# Substitutions in a minibinder against an LprI-like protein

The target is a bacterial lysozyme inhibitor LprI-like N-terminal domain-containing protein.

Target sequence: MMLPRVLASVVLWAGICGAATAFDRKDEGIDCAHPTTTMESDLCASDVAAAADAELNTVYAQARQQLRTPDHGGSCSYCGEAEQQLVLAQRAWMQLRDHDCNAVYALNSDGTARNGAQMRCLTTLARDRTRQLREFYELL

Starting binder: MKYSKKELKYYIEIWKNHPKRRESYLEAIGDMGDPEERKEVEEKLQKDEEKYNSLKQQLKELE

Computed backbone of the complex, before any changes:
Amino acid sequence: MMLPRVLASVVLWAGICGAATAFDRKDEGIDCAHPTTTMESDLCASDVAAAADAELNTVYAQARQQLRTPDHGGSCSYCGEAEQQLVLAQRAWMQLRDHDCNAVYALNSDGTARNGAQMRCLTTLARDRTRQLREFYELL
Amino acid sequence: MKYSKKELKYYIEIWKNHPKRRESYLEAIGDMGDPEERKEVEEKLQKDEEKYNSLKQQLKELE
């Protein structure tokens, strides 16, 4: 059996401390630990939002995979129905996220804060949903 | 009012992550996604990519 090489570019997620290593912008002259302008802060916040979203998508896929595993939980006679509802819930949730954060963006359109506010909205909602899914489906 | 070159570079970087979030979803669900679920996200991905490319084109016209 030929084992494919593990992609060495994947950073271990142990202790994701501010996601600075995944979102290092030093080549652009930006220190995301200490951004000095609103534009810098917004770019760093956008990276944080993308990382939170990626984590959510991983956790969502894990929840679906768990519901498909025949031996999981011992007796899961309704896991097929549960997966159907999870798919519908996540589709609805993604619409909710988009509309909520677009509303936050629109609310801030008279100032310089709108992009940062939207990015923090995306991060907050993704992290909250991740926590919900981990709890609901007893994920690690 | 049109964006300055500096503003376009900023918005290009901000908007770069919009399609990336859609792609992350599609990658994570892989073969588990049903056709309707995938189509809905793929349509949003296309719209986000069109916006991103539009911003890149606007910057190119200023250079």

All structures and binding changes are computational predictions, not laboratory measurements.

## 1. M32→Q + E37→W

In the starting binder, the first template, M32→Q + E37→W is predicted to be unfavorable for binding. Loop residue M32 lies against target A61, R64, Q65 and R68, its backbone hydrogen-bonded to both arginines, whereas Q32 makes no lasting contact. In helix 2, W37 reaches target R91, M94 and Q95 but gives up the glutamate's hydrogen bond to target Y60 and salt bridge to R64. Either loss could be responsible, and the template stands.

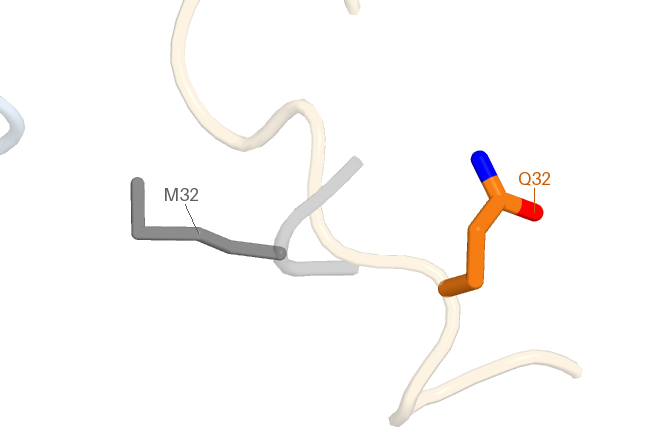
M32→Q, with the old binder overlaid on the new pose, the old side chain gray and the new orange; target residues, otherwise blue, are too distant to draw. Dashes in these pictures mark polar contacts in a single prediction; the description keeps to bonds found in a majority of the models.

## 2. E13→S + M32→V

The prediction for E13→S + M32→V is a large setback. In helix 1, S13 trades a salt bridge with target R25 for a hydrogen bond to target E28. The short, branched V32 reaches only target R68, which may weaken the loop's hold. Neither substitution is kept.

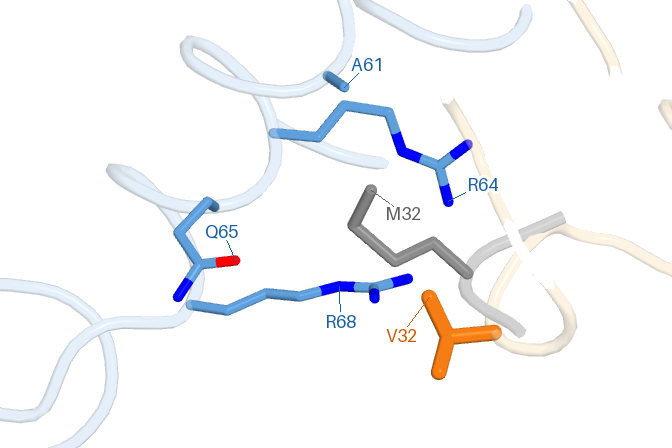
M32→V beside target A61, R64, Q65 and R68.

## 3. E13→Q + M32→I

If E13→Q + M32→I is introduced, the expected result is severely impaired binding. Q13 still touches target L43 but loses the salt bridge to target R25, and I32 has no stable partner. Hydrophobicity alone seems insufficient to reproduce the contacts of the long, flexible methionine. The template is unchanged.

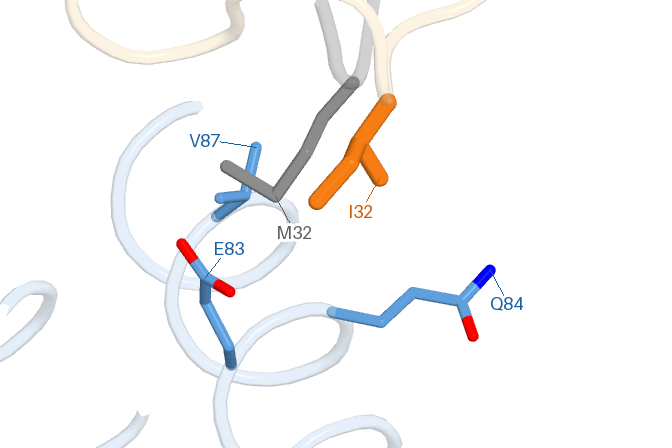
M32→I near target E83, Q84 and V87, with the old binder overlaid on the new pose.

## 4. R21→M

R21→M is predicted to be favorable for binding. In helix 1, R21 rests against target D53 without forming a salt bridge. Methionine keeps that contact and adds target A50, suggesting that nonpolar packing is more useful here than an unpaired charge. This mutant becomes the template.

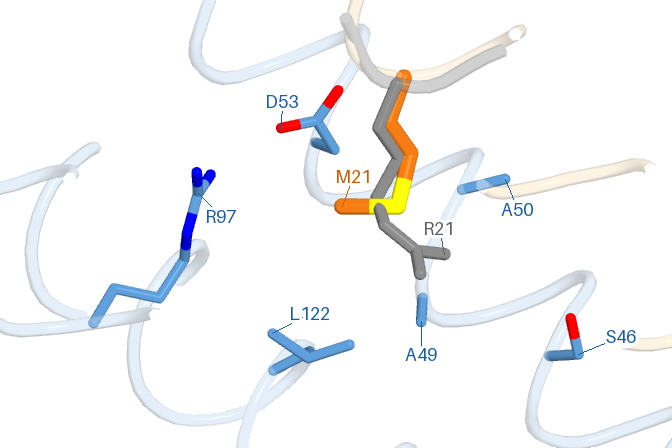
R21→M among target S46, A49, A50, D53, R97 and L122.

## 5. W15→Y + H18→F

For W15→Y + H18→F, the computed outcome is an improvement. In helix 1, H18 only grazes target M119, while F18 settles against target M119 and L122. Y15 brushes target Y105, where W15 had no persistent contact. Covering the hydrophobic patch with phenylalanine is a plausible cause, although the substitutions are not tested separately. Both enter the template.

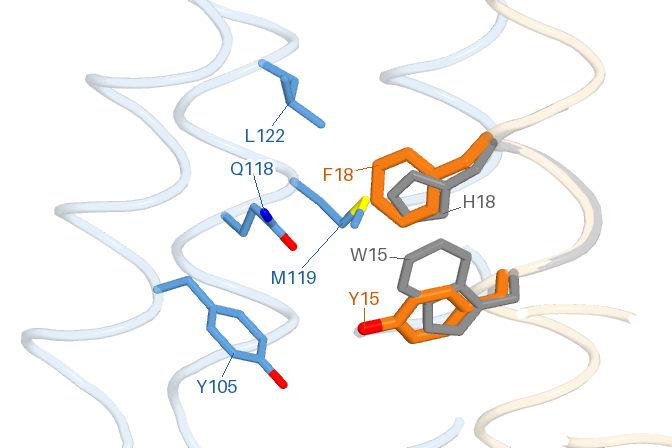
W15→Y + H18→F with target Y105, Q118, M119 and L122.

## 6. E23→Q

With E23→Q introduced, binding is expected to stay about the same. Neither side chain at this helix 1 position engages the target, so its charge probably matters little. The template keeps E23.

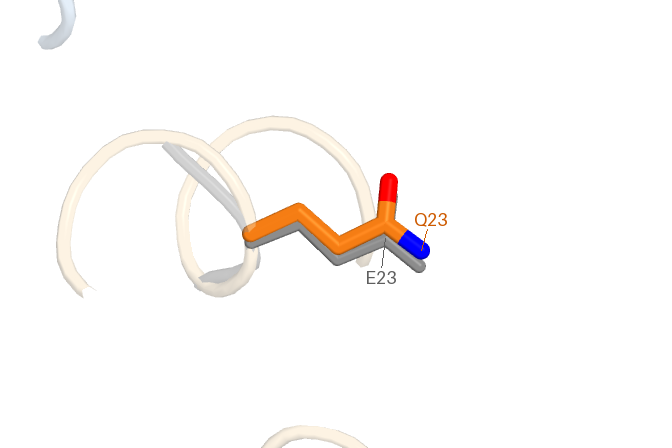
E23→Q, with no target residue near enough to draw.

## 7. E13→S

E13→S alone is predicted to be neutral for binding. Glutamate pairs with target R25 but sits near the like-charged target E28. Serine hydrogen-bonds to both, and binder K16 gains a salt bridge to target E28, so gains and losses may cancel. This points to M32→V as the likelier liability in mutant 2, though the template differs. E13 is retained.

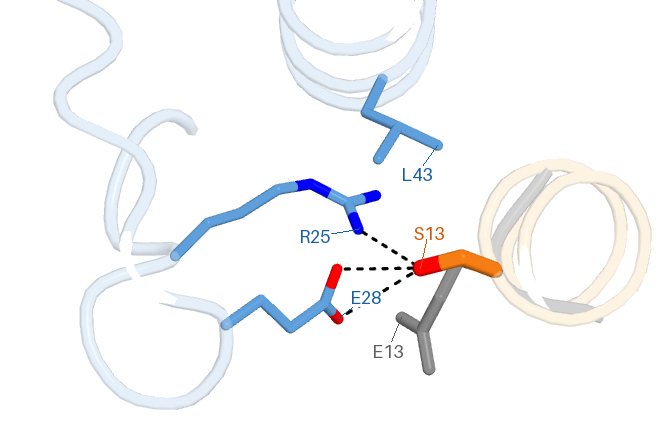
E13→S with target R25, E28 and L43.

## 8. Y11→R + R22→K + G33→P

Y11→R + R22→K + G33→P amounts to a neutral change in modelled binding. In helix 1, R11 loses the tyrosine's hydrogen bonds to target R114 and N115 and brings like charge near that arginine. K22 loses a salt bridge to target D98 but escapes the positive charge of target R97. In the loop, P33 skims target R64 as glycine did. New contacts from binder D34 and E37 to target V87 may offset the losses. The mutant is not adopted.

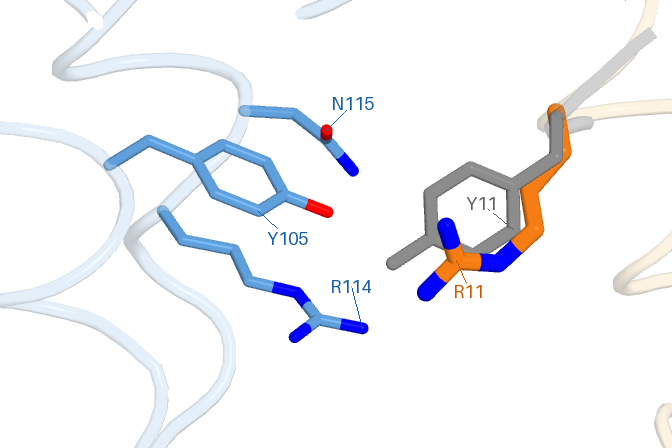
Y11→R near target Y105, R114 and N115.

## 9. Y11→H + E37→D

Introducing Y11→H + E37→D is predicted to impair binding. H11 lacks the hydrogen bonds to target R114 and N115, while the shorter D37 pairs with target R91 instead of reaching target Y60 and R64. Since mutant 8 tolerates losing Y11, reduced reach at position 37 is the more likely cause. The template stands.

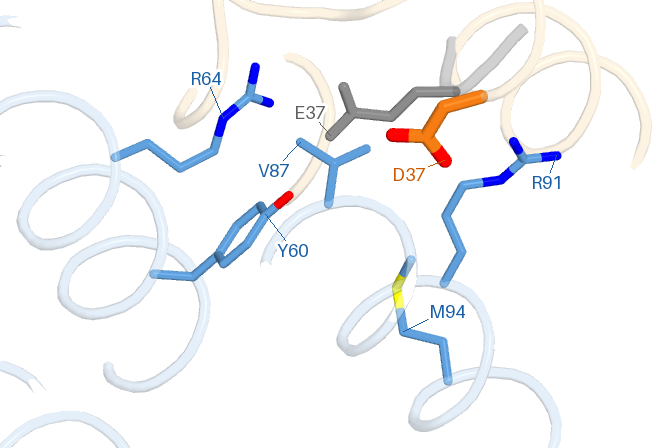
E37→D among target Y60, R64, V87, R91 and M94.

## 10. E13→S + R22→Y + I29→L

E13→S + R22→Y + I29→L is computed to be strongly unfavorable for binding. S13 makes the same contacts as in mutant 7. Y22 replaces the salt bridge to target D98 with a hydrogen bond and touches target M94. Late in helix 1, L29 keeps target Y60 and adds R64. These contacts do not explain the drop, but the neutrality of S13 alone implicates Y22, L29 or the combination. None is kept.

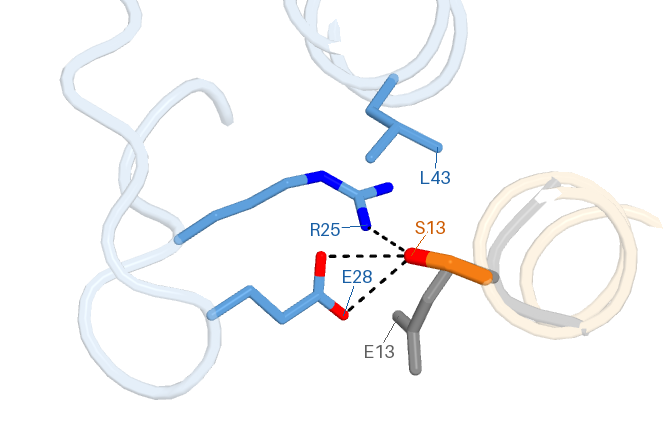
E13→S in this mutant, beside target R25, E28 and L43.

## 11. M21→Y + M32→R + E40→I

The predicted result for M21→Y + M32→R + E40→I is a major setback. The binder cannot be placed reliably, so its new contacts are unknown. Both methionines disappear, as does the helix 2 glutamate that bonds to target R91 and Q95. Repulsion between binder R32 and target R64 and R68 is one possible contributor. The mutant is discarded.

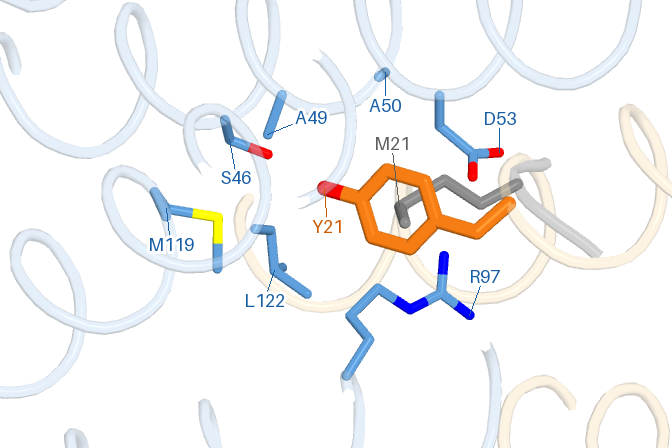
M21→Y with target residues including A50, D53, R97 and L122.

## 12. E13→R + F18→L + E36→M

If E13→R + F18→L + E36→M is introduced, modelled binding falls sharply. R13 forfeits the salt bridge to target R25, L18 no longer reaches target M119 and L122, and M36 in helix 2 loses a salt bridge to target R91. The damage may be cumulative, and the template is retained.

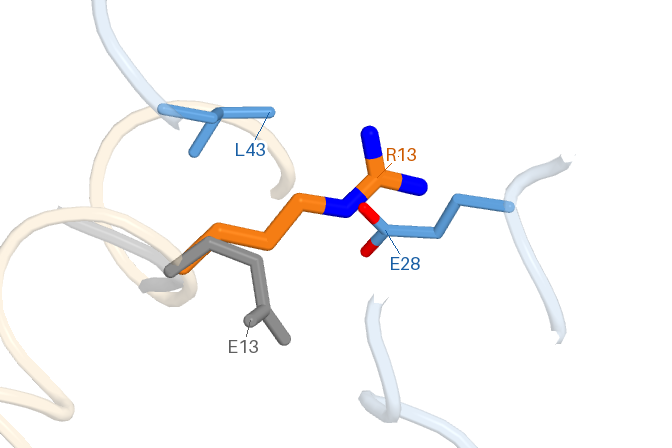
E13→R near target E28 and L43, with the old binder overlaid on the new pose.

## 13. L62→A

L62→A is expected to be neutral for binding. Neither residue, near the end of helix 2, maintains contact with the target, which probably explains the tolerance. L62 stays.

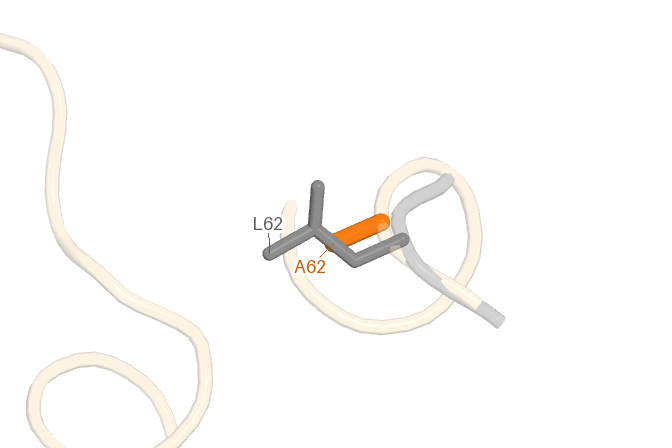
L62→A, with no target residue within drawing range.

## 14. Y10→S + G33→E + E37→L

For Y10→S + G33→E + E37→L, the prediction is a large setback. In helix 1, Y10 nestles among target M39, D42, L43 and N115, hydrogen-bonding to D42 and N115; the small serine retains only target M39. E33 finds no partner, and L37 cannot form the polar links to target Y60 and R64. The losses at positions 10 and 37 probably outweigh gains such as a salt bridge from binder D31 to target R68. The template is unchanged.

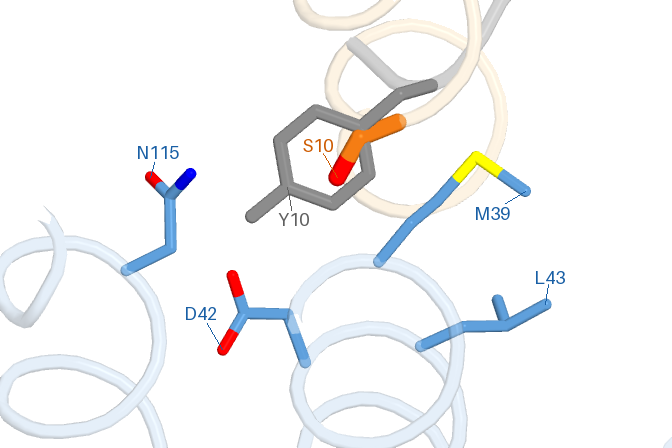
Y10→S with target M39, D42, L43 and N115.

## 15. M21→Q + Y25→N

With M21→Q + Y25→N in place, binding is predicted to be severely impaired. In the template's helix 1, M21 covers target A50 and D53, and Y25 spans target N57, Y60 and M94. Polar amides may fail to replace this central packing, but the mutant's position on the target is too uncertain to tell. It is not kept.

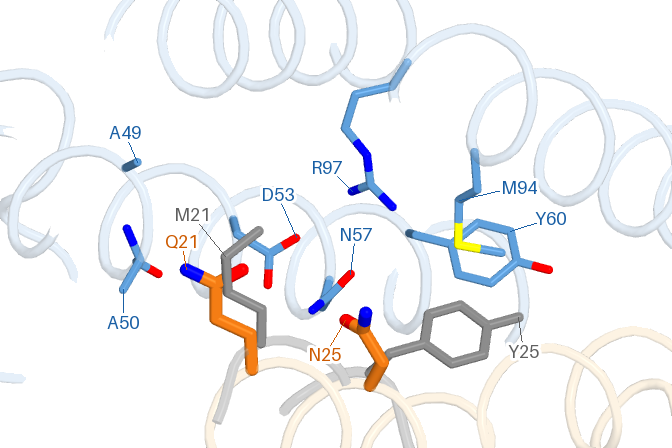
M21→Q + Y25→N overlaid on the template's pose, with target residues including A50, D53, N57, Y60 and M94.

## 16. E13→S + P19→I + R22→P

E13→S + P19→I + R22→P is predicted to be favorable for binding. S13 hydrogen-bonds to target R25 and removes the like charge near target E28. Position 19 remains out of contact, and P22 gives up both the salt bridge to target D98 and the proximity to target R97. Elsewhere, binder I14, N17 and S24 gain packing against target N115, S46 and A54, respectively, while binder Y11 and I14 shed some other contacts. Because S13 alone is neutral, relocating the proline may help by reseating helix 1, though no substitution can be credited individually. All are carried forward.

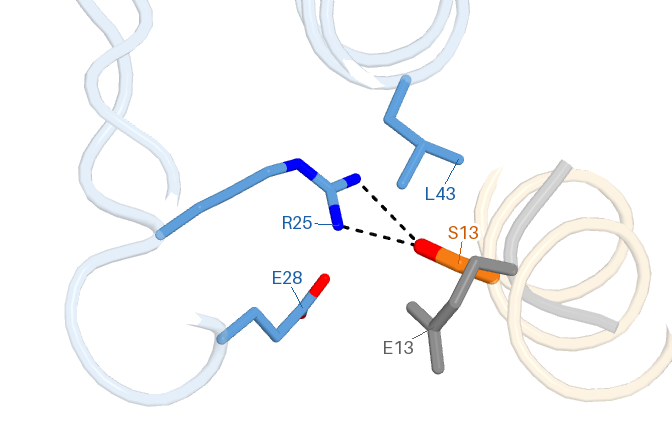
E13→S in this combination, with target R25, E28 and L43.

## Final design and target preferences

Mutant 16 is the best design overall and is predicted to bind far better than the starting binder. It carries E13→S + W15→Y + H18→F + P19→I + R21→M + R22→P.

Final sequence: MKYSKKELKYYISIYKNFIKMPESYLEAIGDMGDPEERKEVEEKLQKDEEKYNSLKQQLKELE

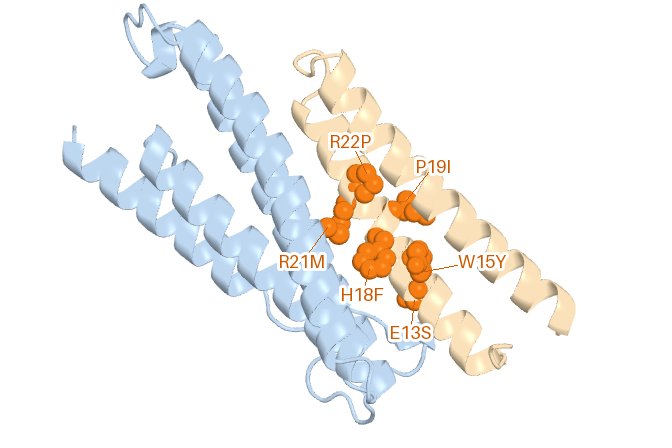
The final complex, with the target pale blue, the binder pale orange and side chains that differ from the start as orange spheres.

The predictions favor a helix 1 face rich in aromatic and nonpolar side chains: tyrosine at 10 to hydrogen-bond with target D42 and N115, phenylalanine at 18 against target M119, methionine at 21 against target D53, and tyrosine at 25 against target Y60 and M94. Of these, only M21 is tested in isolation. Binder N17 and S24, never varied, add hydrogen bonds to target S46, D47 and N57, and position 13 accepts serine or glutamate.

Beyond that helix, the predictions favor methionine at loop position 32 and glutamates at 36, 37 and 40 facing the basic target R64 and R91, with E37 long enough to reach target Y60. They disfavor combinations that replace M32, shorten or neutralize E37, or shrink the aromatic residues at 10, 18 and 25.